The target was the mRNA interferase MazF from an unclassified Candidatus Kentron, a member of a family of bacterial toxins that cleave RNA. The binding site centred on a helical face of mostly small hydrophobic residues, bordered by charged side chains, a strand and neighbouring loops.

The target sequence was: MPSMTTYNFGDVVLVGFPFTDLQTTKKRPAVVISRKTYQQNRPDVILMAVTSRIRQPLATGEAMLKDWQVAGLARPSVLKPLIATLEQRRIVKVMGRLSVADMADLDVLIQTILGNSPHE

The starting design, a helical minibinder of 75 residues, was: SFSEEAFERALRGGRRPEGAHPMDERVIAEILSLFREAARTGSEELLDRAVALFVREQPDVPRETARRVFRLLMQ

Computed backbone of the complex, before any changes:
Amino acid sequence: MPSMTTYNFGDVVLVGFPFTDLQTTKKRPAVVISRKTYQQNRPDVILMAVTSRIRQPLATGEAMLKDWQVAGLARPSVLKPLIATLEQRRIVKVMGRLSVADMADLDVLIQTILGNSPHE
Amino acid sequence: SFSEEAFERALRGGRRPEGAHPMDERVIAEILSLFREAARTGSEELLDRAVALFVREQPDVPRETARRVFRLLMQ
Repeated sequence: MPSMTTYNFGDVVLVGFPFTDLQTTKKRPAVVISRKTYQQNRPDVILMAVTSRIRQPLATGEAMLKDWQVAGLARPSVLKPLIATLEQRRIVKVMGRLSVADMADLDVLIQTILGNSPHE
Repeated sequence: SFSEEAFERALRGGRRPEGAHPMDERVIAEILSLFREAARTGSEELLDRAVALFVREQPDVPRETARRVFRLLMQ
């Protein structure tokens, strides 16, 4: 039986951000954007950043989360086009999951940002 | 693996400011039933029907996008 932990696309997770200094690690929410099949034989996940520091108008590559409460977030939040690969052990906990509507917006956003989509 | 409770929560979404109406409970139940059967049988037709109902209720979501999201939720 496999005992590997995998995360779902659209899971909202709390992570220790890897670019802070070694003595202090700020924790922030992020959204899992890698597939389970990608994760099954790897120690890492691919994440997109979430922030509650909202500045309007939103920049290209940002999207407002419509259903932030369902996602387990404490404040209105925005997806940002900051994408990182992070070891799974850096995930502190799963906070929730995006609603279908927000997951759809995320899917569109990823296809807008990444240049290898066969449909764009 | 599929979790019906998690899917239903994702389907409903949260409270939104200003004028957003929650999806009709009958529509939610029908989408959930179709999705459950699609997940059990692998039926593309049942998945397509669930997606069509969702897009009818959430017309801002492109149909192809909704299909991709529903498939992701089945995993």

All structures and binding effects described here were computed, and experiments would be needed to confirm them. Each step mutated the binder and was compared with the parent sequence, meaning the best design up to that point.

Step 1, Arg16His, changed a loop residue that lay against target Lys66 and formed a salt bridge with target Asp67. Predicted affinity decreased. Histidine only grazed target Gln69, probably because it lacked arginine's reach and reliable positive charge.

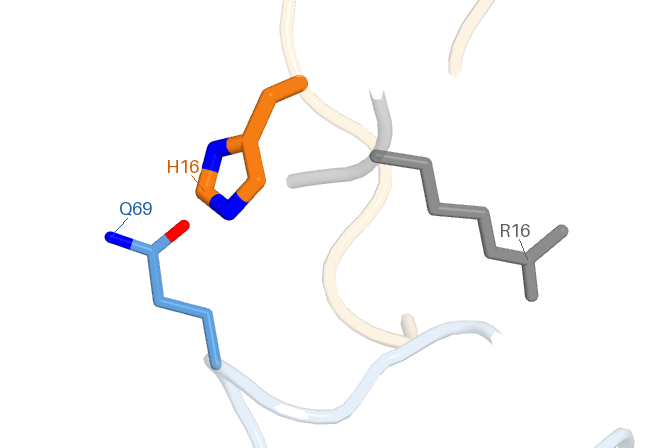
Arg16His near target Gln69, with the old binder overlaid on the new pose, the old side chain gray, the new one orange and the target blue. Only one of the repeated predictions is pictured each time, with dashes for its possible hydrogen bonds; a bond that most other predictions lack is treated as absent in the text.

Step 2 made Gly14Phe in the same loop, where the glycine backbone hydrogen-bonded to target Asp67. The variant was predicted to bind far worse and could not be placed reliably. The loop may have needed glycine's small size or unusual backbone freedom.

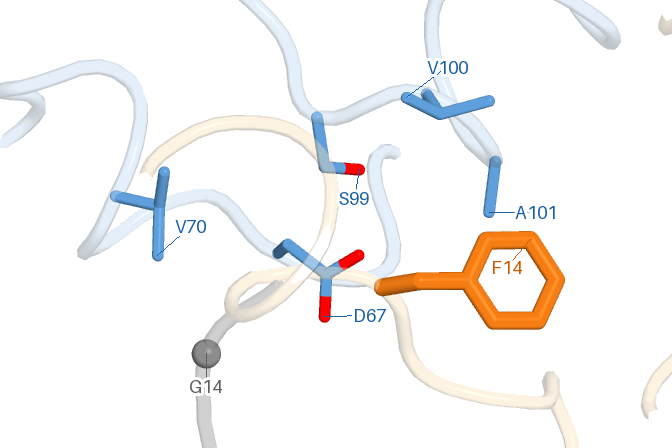
Gly14Phe on the parent's pose, near target Asp67, Val70 and Ser99.

Step 3 combined Arg68Glu and Phe70Tyr in helix 4, where the arginine formed a salt bridge with target Asp107 and the phenylalanine touched target Val100. Predicted affinity decreased sharply, leaving no dependable pose. Charge repulsion or a hydroxyl in a nonpolar contact could have been responsible.

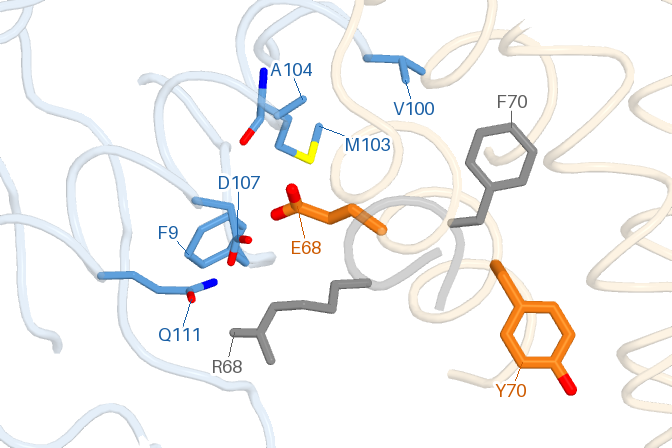
Arg68Glu and Phe70Tyr on the parent's pose, near target Val100 and Asp107.

Step 4 paired Gly14Ala, at the backbone bond to target Asp67, with Thr65Glu, at a helix 4 contact with target Ala104 and Asp107. The pair greatly underperformed in silico, and its placement was uncertain. Even a methyl group might have disturbed the loop, or glutamate might have repelled target Asp107.

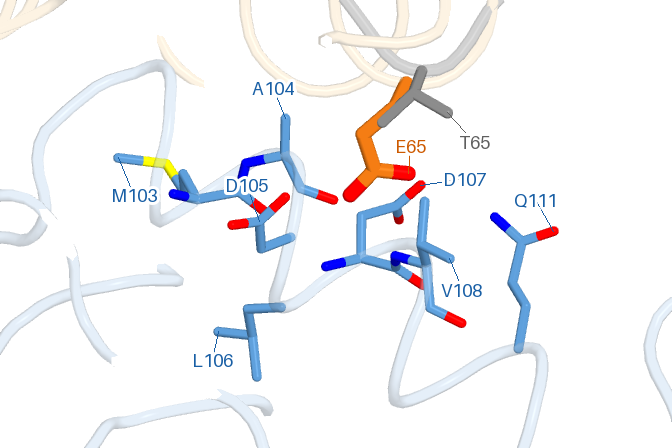
Thr65Glu on the parent's pose, near target Ala104 and Asp107.

Step 5 introduced Arg16Tyr and Leu72Lys. The arginine had engaged target Lys66 and Asp67, while the leucine, in helix 4, rested on target Phe9. The variant was predicted to bind worse. With no trustworthy pose, a lost salt bridge and a weakened hydrophobic contact both remained plausible causes.

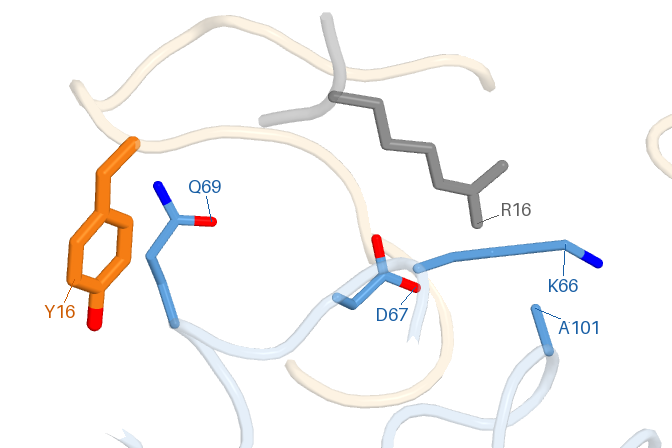
Arg16Tyr on the parent's pose, near target Lys66 and Asp67.

Step 6, Thr65Ser, removed a methyl group from the residue facing target Ala104 and Asp107. Predicted affinity increased, and this became the parent sequence. Serine kept both contacts and added a hydrogen bond to the aspartate, although binder Val61 lost touch with target Ala104. Without the methyl, the hydroxyl could probably turn more freely toward the carboxylate.

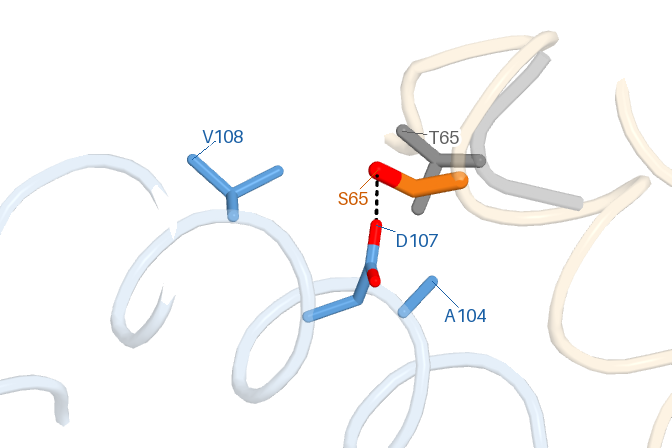
Thr65Ser beside target Ala104, Asp107 and Val108.

Step 7 made Arg68Leu and Phe70Val, at the salt bridge to target Asp107 and the aromatic contact with target Val100. Predicted affinity decreased steeply, and no convincing complex emerged. Leucine could not pair with a charge, and valine was perhaps too short to fill the ring's space, but their effects were not separated.

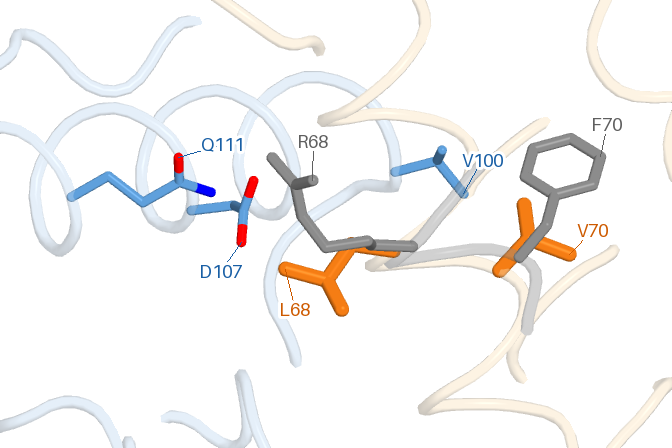
Arg68Leu and Phe70Val on the parent's pose, near target Val100, Asp107 and Gln111.

Step 8, Phe54Asp, replaced a helix 3 ring lying against target Val100 and Ala101. The variant was predicted to bind much worse, with no reliable pose. Burying a carboxylate against nonpolar side chains would likely strip away its water without supplying a partner.

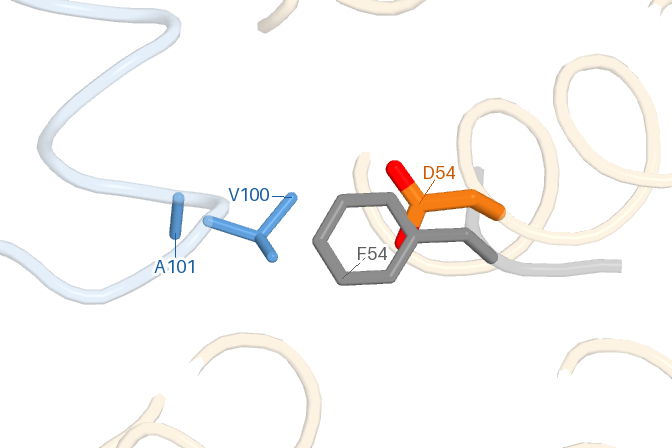
Phe54Asp beside target Val100 and Ala101.

Step 9, Arg68Ala, shortened the side chain that touched and charge-paired with target Asp107. Predicted affinity was essentially unchanged, and the parent sequence was retained. Alanine hardly reached the aspartate, so the salt bridge appeared dispensable. This shifted suspicion for steps 3 and 7 toward the loss of binder Phe70, without clearing glutamate or leucine at position 68.

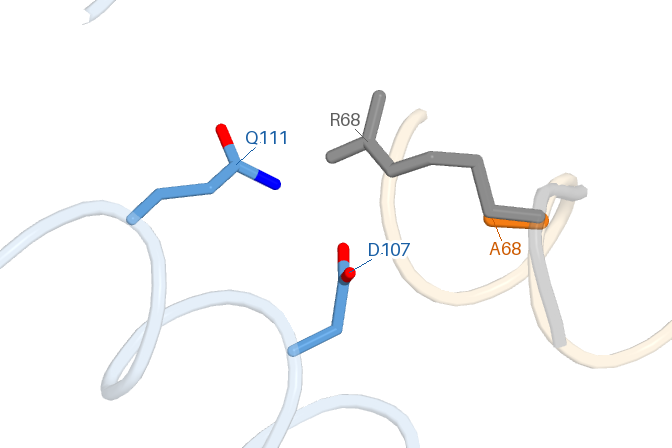
Arg68Ala beside target Asp107 and Gln111.

Step 10 joined Phe54Tyr, facing target Val100 and Ala101, with Leu73Phe, at a helix 4 contact with target Met103. The pair outperformed the parent sequence in silico and was carried forward. Tyrosine stayed against target Val100 and hydrogen-bonded to the backbone of target Ala101, while phenylalanine spanned target Arg97 and Met103. The added bond, the broader packing or both could have helped.

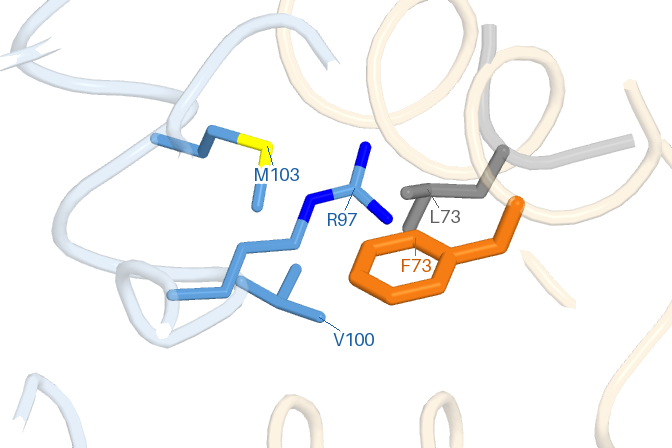
Leu73Phe beside target Arg97, Val100 and Met103.

Step 11, Glu18Lys, reversed the charge of a loop residue with no lasting target contact. The variant performed comparably in silico and was not kept. Lysine found no steady partner either, suggesting that charge mattered little here.

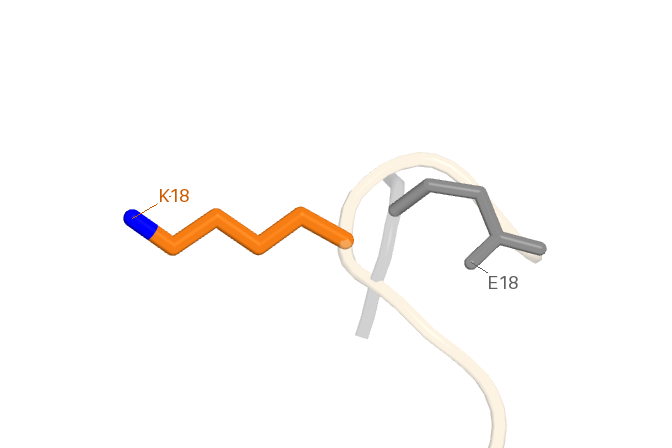
Glu18Lys, with no target residue close enough to draw.

Step 12 made two loop mutations, Gly13Phe and Pro62Trp. The glycine had brushed target Asp67, Val70 and Ser99, and the proline had touched target Val108. Predicted affinity decreased. The new rings met target Val70 and Val108, respectively, but binder Arg9 lost its contact with target Val70, and binder Gly14 its bond to target Asp67. Added bulk may have displaced the loop.

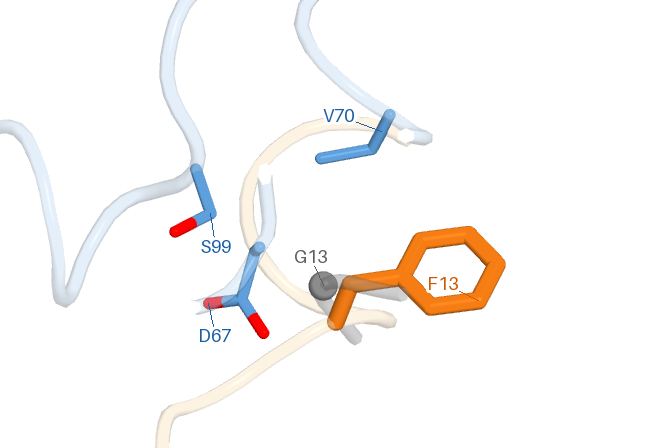
Gly13Phe beside target Asp67, Val70 and Ser99.

Step 13 combined Ser3Asp, in the N-terminal loop, with Glu8Ala, in helix 1. Neither original residue steadily touched the target. The variant was predicted to bind better and became the parent sequence. The new residues also stayed off the interface, so contacts did not explain the gain.

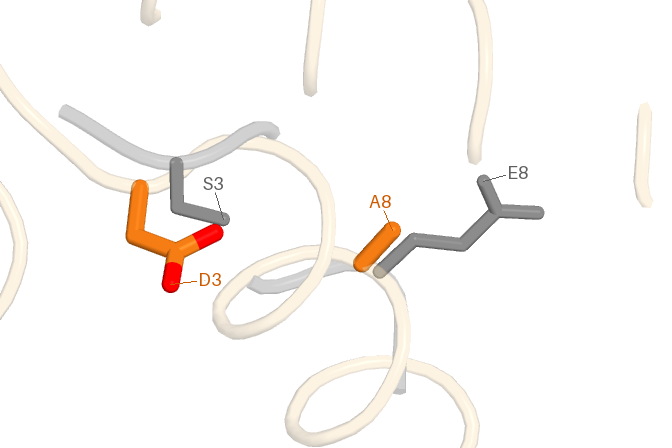
Ser3Asp and Glu8Ala, with no target residue within drawing range.

Step 14 placed Ala20Pro at a loop position without a stable target partner. Predicted affinity held about level, and alanine was retained. Proline made no lasting contact, and binder Arg9 came away from target Val70 at no evident cost.

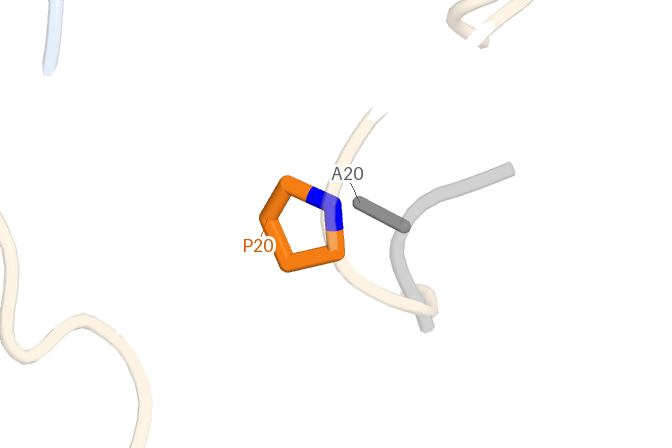
Ala20Pro, with no target residue near enough to show.

Step 15, Pro17Ala with Pro22Ala, replaced loop prolines that had no persistent target contact. The variant was predicted to bind about as well and was set aside. Neither alanine engaged the target, and binder Arg9 again left target Val70, suggesting that this contact contributed little.

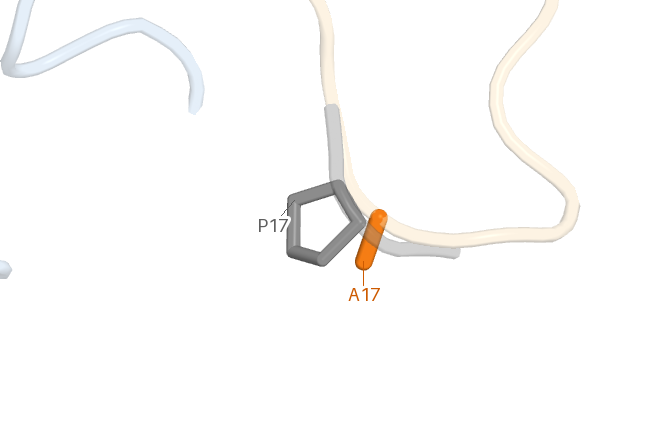
Pro17Ala, with no target residue close enough to draw.

Step 16, Met23Ile, altered another loop residue outside the interface. It roughly matched the parent sequence in silico and was not adopted. Isoleucine likewise made no steady contact, which probably explained the tolerance.

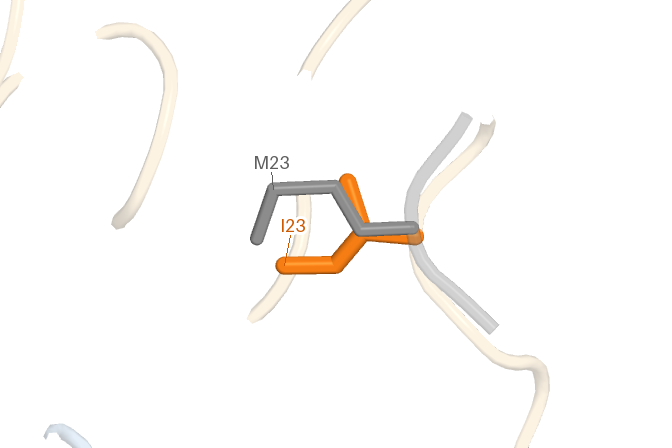
Met23Ile, with no target residue within drawing range.

Step 17 paired Gly13Lys, where glycine skimmed target Asp67, Val70 and Ser99, with Glu45Asp, off the interface in helix 3. Predicted affinity decreased greatly. Lysine settled against target Val70 and Ser99 and the new aspartate remained unengaged, but binder Arg16 lost its salt bridge to target Asp67. As in step 12, a large residue at position 13 may have distorted the loop, though neither step isolated it.

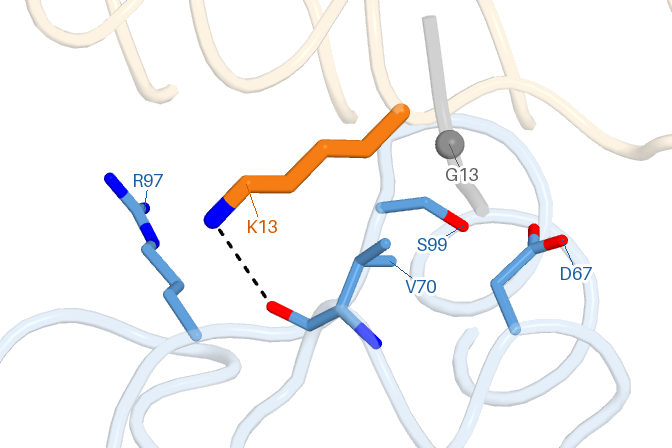
Gly13Lys beside target Asp67, Val70, Arg97 and Ser99.

Step 18, Phe35Ala, removed a helix 2 ring with no consistent target contact. Predicted affinity barely moved, and the parent sequence stood. Alanine also lay outside the interface, so the ring seemed unnecessary for modelled binding.

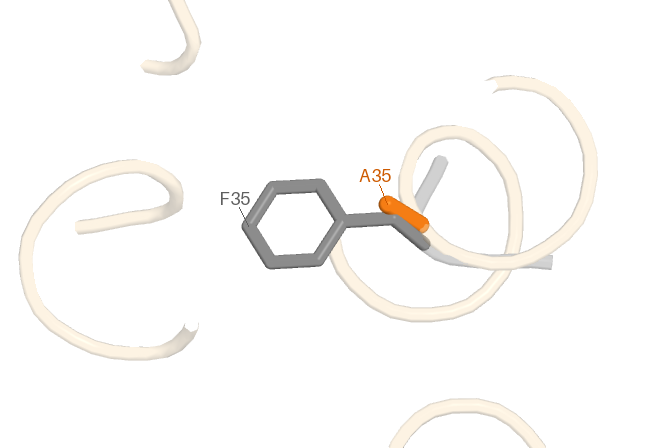
Phe35Ala, with no target residue near enough to show.

Step 19 made Ser65Glu and Phe73Met. The serine had touched target Ala104 and hydrogen-bonded to target Asp107, and the phenylalanine had covered target Arg97 and Met103. The variant underperformed in silico. Methionine kept the ring's partners, whereas glutamate touched target Val108 and brought its negative charge close to target Asp107. Elsewhere, binder Arg15 met the like-charged target Lys66 and bonded to the backbone of target Ala101, while binder Arg9 and Arg16 lost their packing against target Val70 and Lys66, respectively. Trading a hydrogen bond for repulsion was a likely cause, consistent with step 4, although glutamate was never tested alone here.

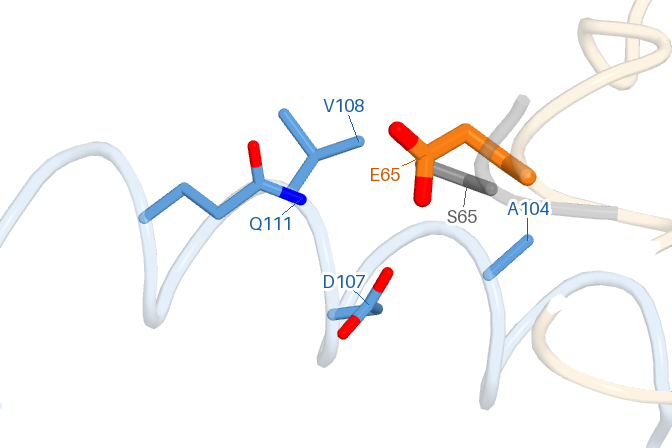
Ser65Glu beside target Ala104, Asp107, Val108 and Gln111.

The best design overall came from step 13 and carried Ser3Asp, Glu8Ala, Phe54Tyr, Thr65Ser and Leu73Phe. It was predicted to bind far better than the starting design, with a confidently modelled interface.

Its sequence was: SFDEEAFARALRGGRRPEGAHPMDERVIAEILSLFREAARTGSEELLDRAVALYVREQPDVPRESARRVFRLFMQ

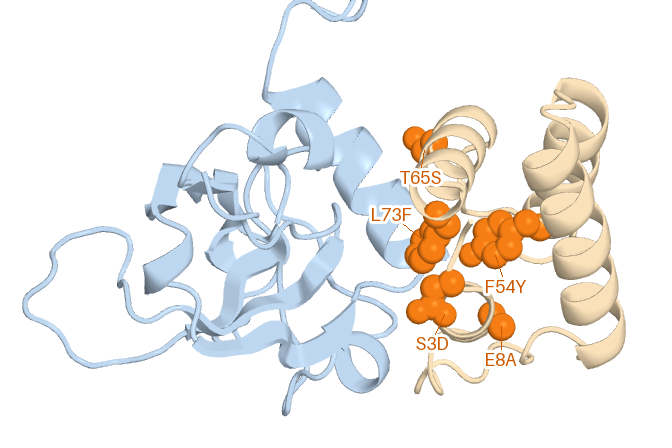
The final complex, with the target pale blue, the binder pale orange and side chains that differ from the start as orange spheres.

Taken together, the predictions favored a hydrophobic cluster around target Val100, formed by binder Leu11, Tyr54, Val69 and Phe70 and accompanied by a backbone hydrogen bond from binder Ala10. Binder Leu72 extended the nonpolar surface to target Phe9, and binder Phe73 to target Arg97 and Met103. Aromatic residues were preferred at binder positions 54, 70 and 73, with tyrosine at 54 and phenylalanine at 73 supported as a pair. Beside target Asp107, a small hydrogen-bond donor suited binder position 65, while arginine at 68 was optional. Target Asp67 was best engaged by a binder loop with glycines at 13 and 14 and a long, positive arginine at 16.

The predictions argued against enlarging those glycines, putting an acid into the hydrophobic cluster or setting negative charge opposite target Asp107, though several of these warnings rested on paired mutations. They favored a binder with a nonpolar centre, a compact loop and complementary polar groups at the rim.